Engineer: Glu91 catches my eye: an acidic residue on a helix of the target, with several binder residues around it. What are we looking at?

Analyst: The target is the MPN domain of UPF0758 protein PCC7424_2073 from Gloeothece citriformis, and the binder is a nanobody. In the starting model, the binder's Ser33 hydrogen-bonds to Glu91, its Arg95 forms a salt bridge with it, and its Leu97 lies against it. Nearby, the target offers Leu94 and Lys95 on the same helix, and a loop carrying Leu118.

Engineer: Here are the sequences, numbered sequentially along each chain.

Target: VEINDPVSAVAALSHDLMWQNQERFAIVLLNVKNQIIGTKLISIGTATETLVHPREIFREVLKQGATKLIIGHNHPSGNVAPSQEDIDLTEQLLKAATFLNFPLLDHLILGNGNHQSLRTVTDL

Starting binder: DVQLQASGGGSVQAGGSLRLSCVASQNVNSFISTGWYRQVPGSQRERVALILAGQTFYAGSVEGRFTISRDNAKNSIYLQMNNLKPEDSAVYYCRALSDNPYWGQGTQVTVSS

Backbone model:
């Protein structure tokens, strides 16, 4: 399965995230051809700050040999507007990705059939 | 090492407008994020506006009134502040994130009723 646009990225994350009644964080691991080589659920519930950390995310990236990453989480309310914490996490992850010269293609927020990108995936 | 120079503060009556400018020592499109923060004495700095990965985000208290923008040819980040209210009075700081967060010096905005 190849990620070519935001719709395909949302589809890749939707099984784990879209309709869940608890907040979840998941990643999509991609190869150089934008093909999915794995998906991983990183955390469930509100104690996510320790588990959703650049070290833990990039540990999984390196373990699987991915060359690109998409991350997502859901808002069970269906309101996909980013919180301050979502923005802070995205900054932290982009900083780590930039340092490692590793593309973080998007951070998507999903809920009740809606989505919001914290980074545009328009050039996949 | 990144340097930021903020300017454009001043005194204005409620309902007025100000435009803050922040000149960076490098291309502003190269930063992970750029933003404006403000601080009232005795409080922590709060994020007012942010450009992150090409998208803009605003604090709820300023949405619809403030606009952040950047001009890479001038290495500059701007905050257009319209319909100013007395509660907008604060020292405003620009911030840019790359390998580290970098801050400009503050510029005072004072809004009188």
């Amino acid at each position: 399965v190849e990620i070519n646009d935001p719709v395909s990225a949302v589809a890749a994350l939707s099984h784990d995230l879209m309709w869940q009644n608890q907040e979840r964080f998941a990643i999509v691991l991609l190869n150089v051809k934008n093909q999915i080589i794995g998906t991983k659920l990183i955390s469930i519930g509100t104690a996510t700050e320790t588990l959703v950390h650049p070290r833990e995310i990039f540990r999984e990236v390196l373990k699987q040999g991915a060359t690109k990453l998409i991350i997502g989480h859901n808002h069970p309310s269906g309101n996909v507007a980013p919180s301050q914490e979502d923005i802070d996490l995205t900054e932290q992850l982009l900083k780590a990705a930039t340092f490692l010269n590793f593309p973080l293609l998007d951070h998507l927020i999903l809920g009740n059939g809606n989505h919001q990108s914290l980074r545009t995936v328009t050039d996949l | 090492d990144v340097q930021l120079q903020a300017s454009g503060g001043g005194s204005v009556q409620a309902g007025g407008s100000l435009r803050l400018s922040c000149v960076a020592s490098q291309n502003v499109n190269s930063f992970i994020s750029t933003g404006w923060y403000r601080q009232v004495p005795g409080s922590q700095r709060e994020r007012v506006a942010l450009i992150l990965a090409g998208q803009t985000f605003y604090a709820g208290s300023v949405e619809g009134r403030f606009t952040i923008s950047r001009d890479n040819a001038k290495n500059s980040i701007y905050l257009q502040m319209n319909n100013l209210k007395p509660e907008d009075s604060a020292v405003y700081y620009c911030r840019a994130l790359s390998d580290n967060p970098y801050w400009g010096q503050g510029t005072q905005v004072t809004v009188s009723s």

How far can I trust the effects you report?

Analyst: They are scores that a structure prediction model gives to the interface; like the structures, they are computed, and no experiment confirms them.

Engineer: I'm tempted to drop R95S from the panel. Would that mean missing a better binder?

Analyst: No, drop it; predicted binding declines sharply, and the starting binder remains the working design. Arg95, in CDR3, makes the salt bridge with target Glu91. Serine is short and uncharged, so it probably cannot replace that attraction. The model finds no reliable placement for this mutant, so its new contacts can't be read.

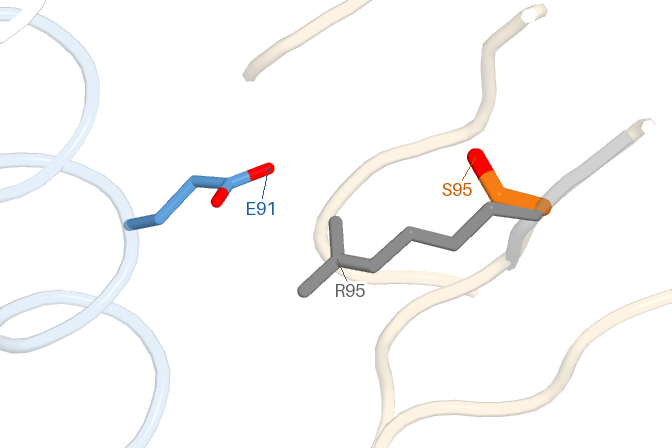
Close-up of R95S laid onto the earlier design's pose, with the old side chain gray, the new one orange and target Glu91 blue. Throughout, dashed lines are the polar contacts of just the one model drawn; some don't hold up in repeat predictions, and the text doesn't count them.

Engineer: If the binder carried I32L and S98D together, would its binding to the target get stronger?

Analyst: No, it is predicted to weaken greatly, so the working design stays. Ile32, in CDR1, sits against target Leu94 and Lys95, while Ser98, in CDR3, only grazes Lys95. An aspartate near a lysine looks reasonable on charge alone, yet the model loses its confident pose. The contacts don't explain why, and the two mutations can't be separated.

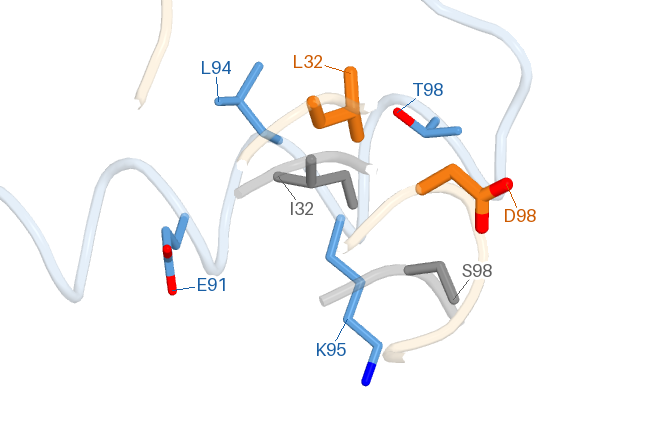
Close-up of I32L and S98D near target Glu91, Leu94, Lys95 and Thr98.

Engineer: Rate the triple mutant I32L, S33H, L52N: helps, hurts, or neutral?

Analyst: Hurts, and badly, by prediction; it is not carried forward. Ile32 keeps its place beside Leu94 and Lys95, Ser33 hydrogen-bonds to Glu91, and Leu52, in CDR2, covers target Thr90, Glu91 and Leu94. Asparagine at 52 puts a polar group where a greasy one meets Leu94, which may contribute. With three mutations and no dependable pose, the blame can't be assigned.

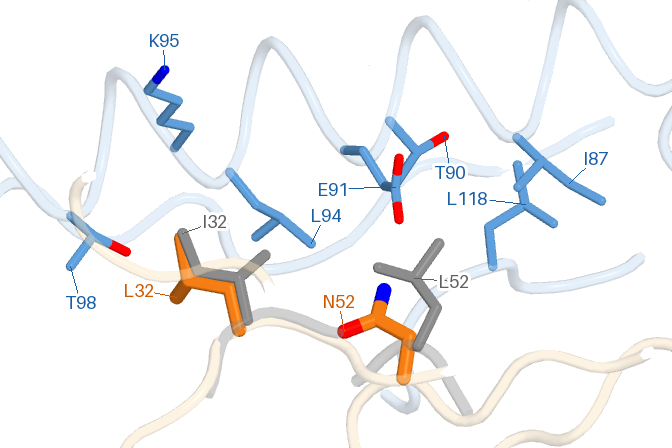
Close-up of L52N and I32L laid onto the earlier design's pose, near target Ile87, Thr90, Glu91, Leu94, Lys95, Thr98 and Leu118.

Engineer: For my report I need a short answer: what is the expected effect of G54D with L97F on binding?

Analyst: Expected to enhance binding, so this mutant becomes the working design. Position 54, in CDR2, has no steady target contact before or after. At 97, in CDR3, leucine touches only Glu91, whereas phenylalanine reaches both Glu91 and Lys95, plausibly because its ring is larger. Elsewhere, the binder's Arg47 trades a salt bridge with target Asp88 for a hydrogen bond to the backbone of Pro82. The phenylalanine is the more visible change, but the pair was modelled together.

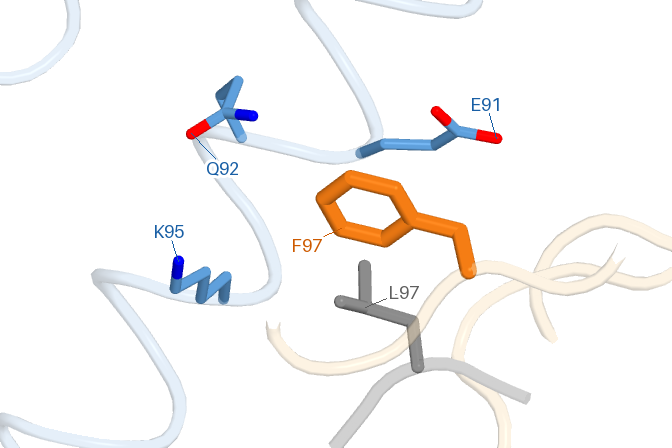
Close-up of L97F near target Glu91, Gln92 and Lys95.

Engineer: In the computational model, does Q55W tighten or loosen the complex with the target?

Analyst: Neither; predicted binding is about the same, and the working design is unchanged. Gln55, in CDR2, makes only light contact with target residues 117 to 120. Tryptophan spreads over Thr90, Leu94, Leu104, Leu105, Asp106, His107, Leu118 and Arg119. But the binder shifts: Ile32 leaves Leu94, Phe97 leaves Lys95, and Asp99 loses its backbone hydrogen bond to Lys95. The gains and losses may simply offset each other.

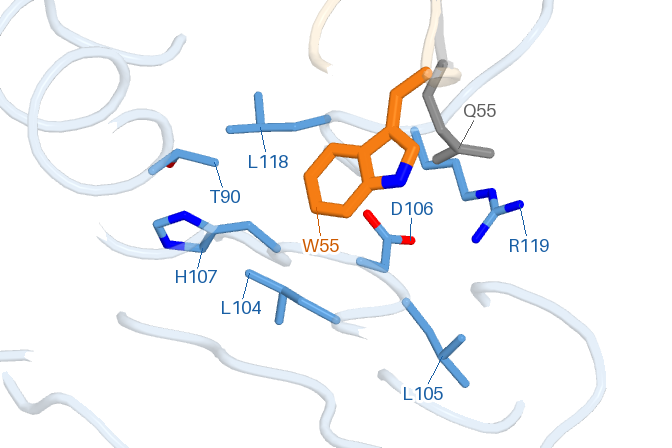
Close-up of Q55W, with the old binder laid onto the new pose, near target Thr90, Leu104, Leu105, Asp106, His107, Leu118 and Arg119.

Engineer: I'm deciding whether to order the F57R variant. Does it bind the target better or worse than the working design?

Analyst: Worse; predicted binding drops steeply, and the mutation is left out. Phe57, in CDR2, rests against target Pro82, Gln116 and Leu118. Arginine brings a positive charge to a largely nonpolar contact, a likely burden with no acidic partner among those three residues. The model doesn't settle on a trustworthy pose.

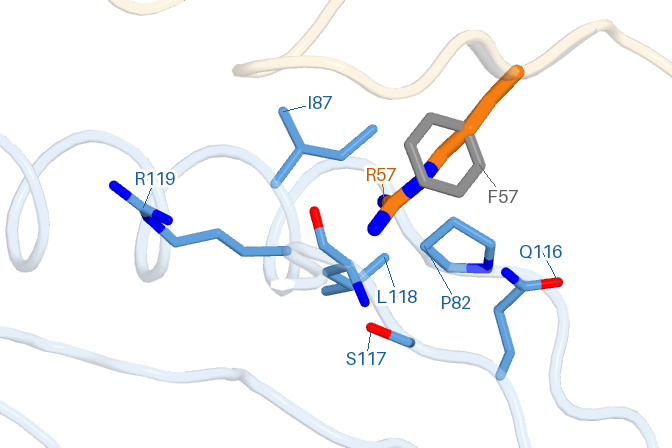
Close-up of F57R laid onto the earlier design's pose, near target Pro82, Ile87, Gln116, Ser117, Leu118 and Arg119.

Engineer: I'm tempted to drop the triple mutant A53V, Q55W, S98H. Would that mean missing a better binder?

Analyst: Yes, keep it; it is predicted to bind better and becomes the working design. Trp55 makes the same broad contacts as in the single mutant. Ala53, in CDR2, touches Arg119, whereas Val53 turns to Leu94, a nonpolar match. His98 still only brushes Lys95. Since Q55W alone is predicted neutral, the gain seems to need at least one of the other two mutations, but which one remains open.

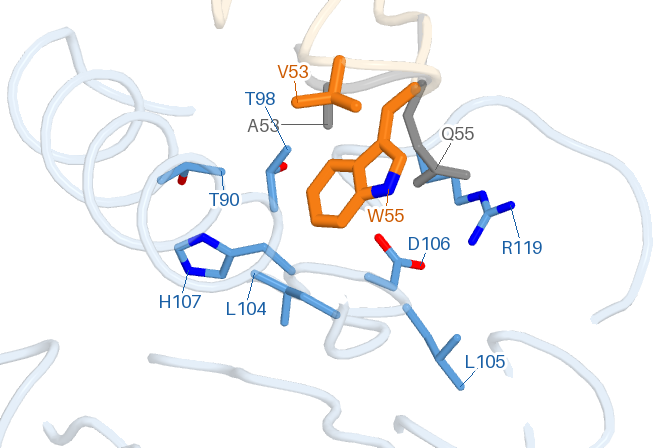
Close-up of Q55W and A53V, with the old binder laid onto the new pose, near target Thr90, Thr98, Leu104, Leu105, Asp106, His107 and Arg119.

Engineer: If the binder carried I32L, S33A and L50F, would its binding get stronger?

Analyst: No, it is predicted to weaken severely, so the working design stands. Ile32 now lies against Glu91 and Lys95, Ser33 hydrogen-bonds to Glu91, and Leu50, in CDR2, contacts target Ile87. Alanine has no hydroxyl, so S33A must give up that side-chain hydrogen bond, one possible cost. The mutant has no confident pose, and the three effects can't be told apart.

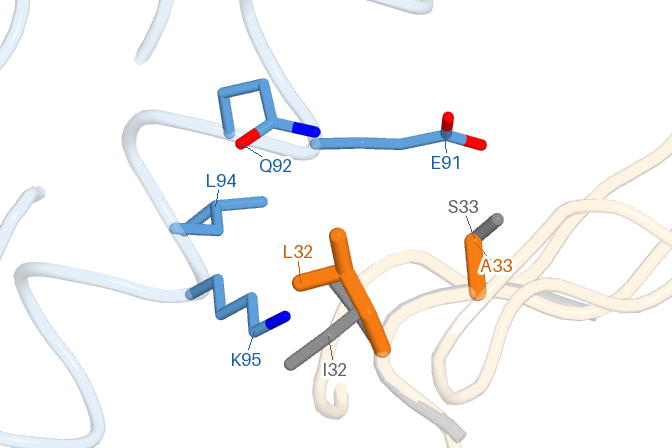
Close-up of I32L and S33A laid onto the earlier design's pose, near target Glu91, Gln92, Leu94 and Lys95.

Engineer: Rate F57L, R95D and H98D together: helps, hurts, or neutral?

Analyst: Hurts, by a wide margin in the prediction; nothing is carried forward. In the working design, Arg95 bridges two target acids, Asp88 and Glu91. Aspartate there would set negative against negative, a likely source of repulsion. Phe57 touches Pro82, Gln116 and Leu118, and His98 barely meets Lys95. This combination doesn't show what F57L does alone, and its contacts are too uncertain to interpret.

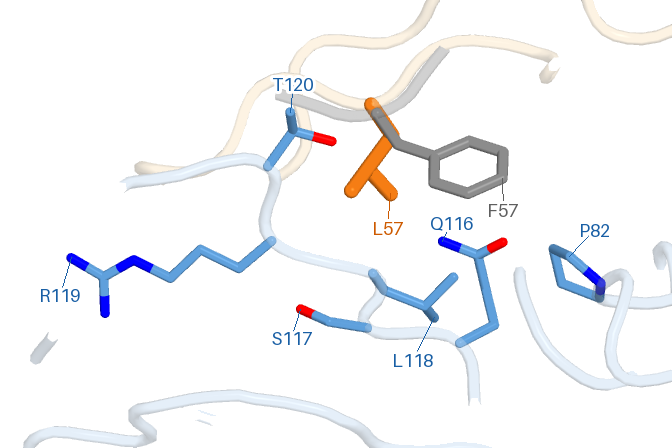
Close-up of F57L laid onto the earlier design's pose, near target Pro82, Gln116, Ser117, Leu118, Arg119 and Thr120.

Engineer: What is the expected effect of F97H on binding, in brief?

Analyst: Expected to diminish binding strongly, so Phe97 stays. Phenylalanine lies against Glu91; histidine instead contacts Lys95 and hydrogen-bonds to it. Meanwhile, Arg95 loses its salt bridge with Asp88, and Thr56 loses a backbone hydrogen bond to target Thr120. One new polar contact probably doesn't repay those losses.

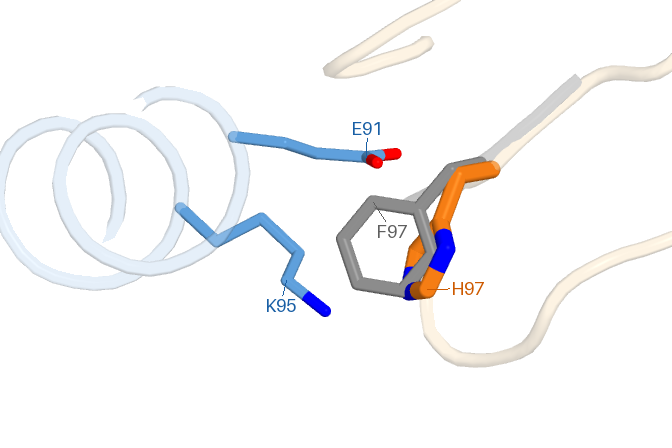
Close-up of F97H, with the old binder laid onto the new pose, near target Glu91 and Lys95.

Engineer: In the model, does L50Y with D99N tighten or loosen the complex?

Analyst: It loosens the modelled complex, plainly though not drastically, and the working design remains. Tyr50 still touches Ile87, as Leu50 does. Asp99, in CDR3, has a salt bridge with Lys95; asparagine keeps only a hydrogen bond, having no charge, which may weaken the attraction. Phe57 also loses Leu118. The two mutations can't be scored separately from this.

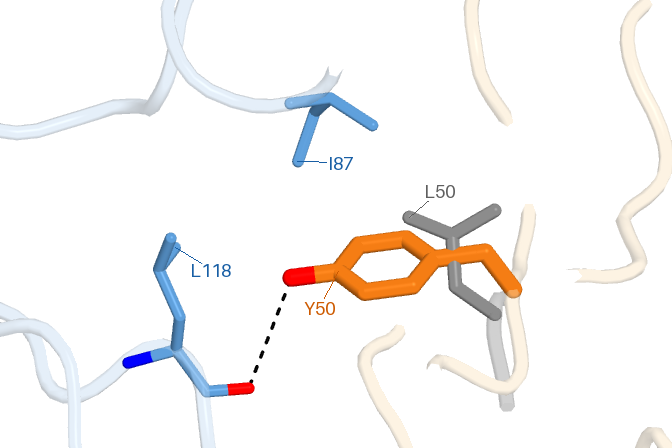
Close-up of L50Y near target Ile87 and Leu118.

Engineer: Does the R95N variant bind the target better or worse than the working design?

Analyst: Worse; predicted binding falls heavily, and Arg95 is retained. Asparagine is polar but neutral, so it cannot form the salt bridges that arginine makes with Asp88 and Glu91. That fits the serine result at this position. Again, the model offers no firm pose.

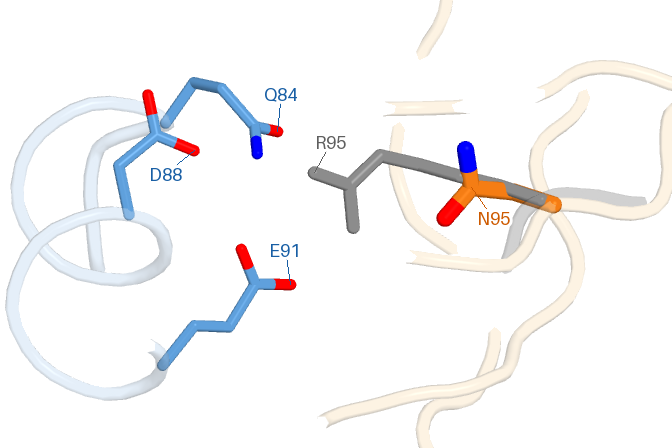
Close-up of R95N laid onto the earlier design's pose, near target Gln84, Asp88 and Glu91.

Engineer: I'm tempted to drop F57L on its own. Would I miss a better binder?

Analyst: Yes, keep it; predicted binding improves, and this mutant becomes the working design. Phe57 contacts Pro82, Gln116 and Leu118, while Leu57 meets Leu118 and Leu124. Arg47 and Leu50 also gain contact with Leu124, and Arg47 reaches Gln84, although Thr56 loses its backbone hydrogen bond to Thr120. The smaller leucine may let this corner close up. It also suggests that the earlier triple mutant failed because of its aspartates, not F57L.

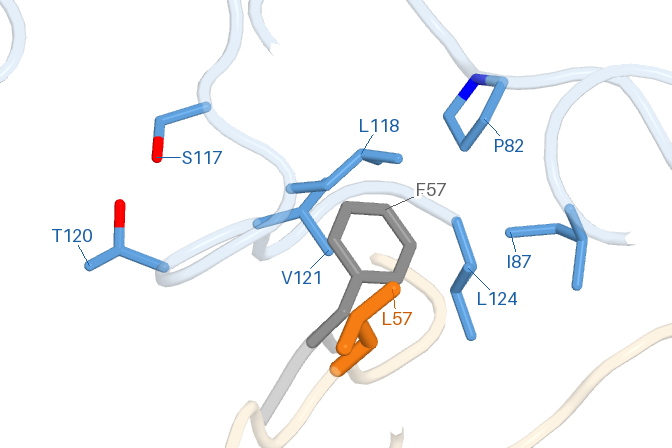
Close-up of F57L near target Pro82, Ile87, Ser117, Leu118, Thr120, Val121 and Leu124.

Engineer: If the binder carried W55Q and L57H, would its binding get stronger?

Analyst: No, it is predicted to weaken, so both residues stay as they are. Trp55 gives up its wide contact for a single hydrogen bond from Gln55 to the backbone of Thr120. His57 keeps Leu118, adding a hydrogen bond to its backbone, but loses Leu124. The pose shifts, and Arg47 and Leu50 leave Leu124 too. Two polar side chains seem a poor exchange for nonpolar cover, though their shares are unknown.

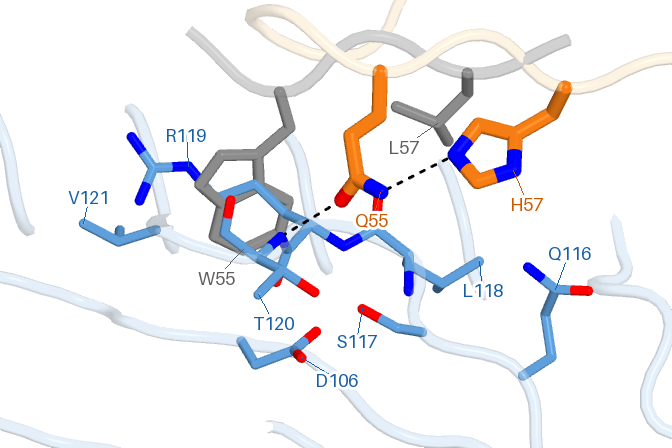
Close-up of W55Q and L57H near target Asp106, Gln116, Ser117, Leu118, Arg119, Thr120 and Val121.

Engineer: Rate S33Y, Y58W and A59T as a set: helps, hurts, or neutral?

Analyst: Hurts, with a large predicted loss; the working design stands. Ser33 hydrogen-bonds to Glu91, Tyr58, in CDR2, pairs backbone to backbone with Leu124, and Ala59 just grazes Asp123 and Leu124. Tyrosine is far bulkier than serine and may crowd the spot beside Glu91. No confident pose emerges, so the three can't be ranked.

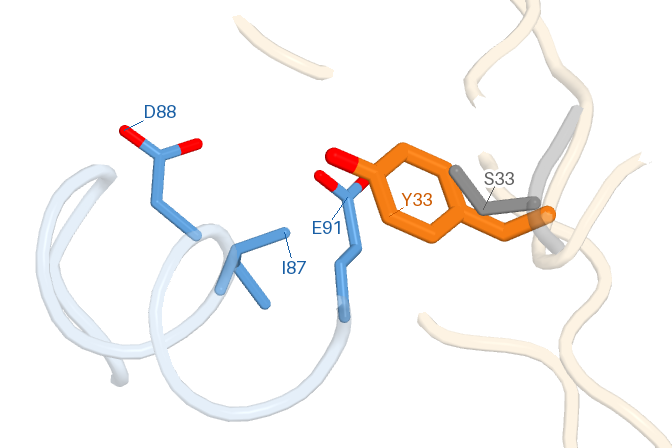
Close-up of S33Y laid onto the earlier design's pose, near target Ile87, Asp88 and Glu91.

Engineer: What is the expected effect of L57G with Y58L on binding?

Analyst: Expected to diminish binding greatly, so neither is adopted. Leu57 loses Leu118 and Leu124, and position 58 loses its backbone pairing with Leu124. The pose moves, and Arg47 and Leu50 also leave Leu124. Glycine has no side chain to fill the nonpolar contact, a probable part of the loss, but the pair isn't separated.

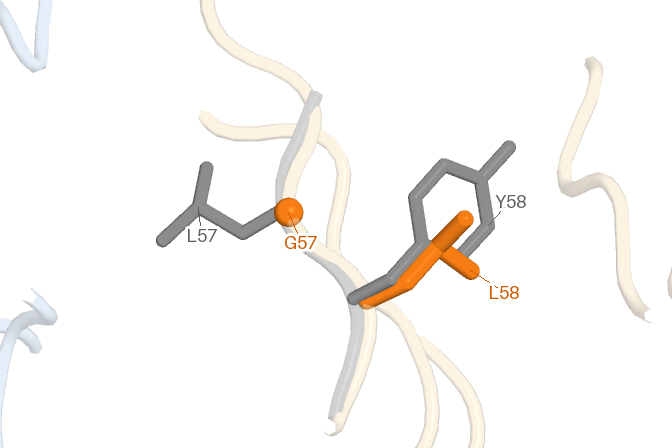
Close-up of L57G and Y58L, with the old binder laid onto the new pose; no target residue is close enough to be drawn.

Engineer: Which design ranks best overall?

Analyst: The one that took up F57L. It differs from the starting binder by A53V, G54D, Q55W, F57L, L97F and S98H, and its predicted binding is far better.

Best design: DVQLQASGGGSVQAGGSLRLSCVASQNVNSFISTGWYRQVPGSQRERVALILVDWTLYAGSVEGRFTISRDNAKNSIYLQMNNLKPEDSAVYYCRAFHDNPYWGQGTQVTVSS

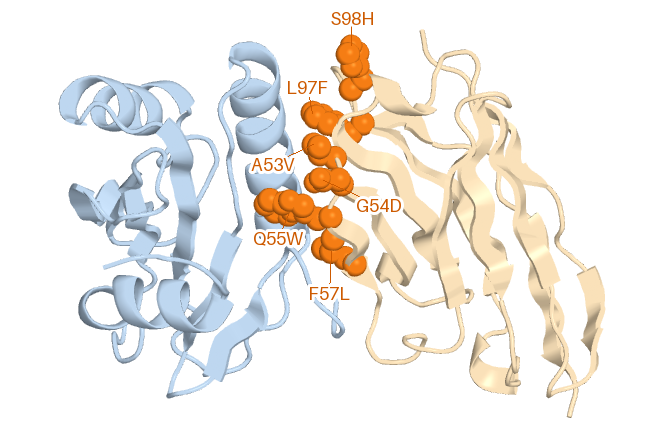
The whole final complex, with the target pale blue, the binder pale orange and the side chains that differ from the start shown as orange spheres.

Engineer: So what does this target want from a binder?

Analyst: The predictions favor a positive charge at 95, facing Asp88 and Glu91: serine and asparagine each fail there alone, and aspartate fails in combination. At 57, they favor a mid-sized nonpolar side chain against Leu118 and Leu124. Leucine beats phenylalanine, arginine fails alone, and histidine and glycine do poorly in combinations.

At 97, phenylalanine looks better than histidine, while its advantage over leucine is tied to G54D. Tryptophan at 55 covers the Leu94, Leu104 and Leu105 area, but it is neutral alone and shows up in a gain only alongside A53V and S98H.

Keeping Ile32, Ser33, Leu50, Leu52, Tyr58 and Asp99 is the cautious choice, because every mutant that changes them scores worse, though always in combination. Above all, avoid removing the charge at 95 or putting charge at 57.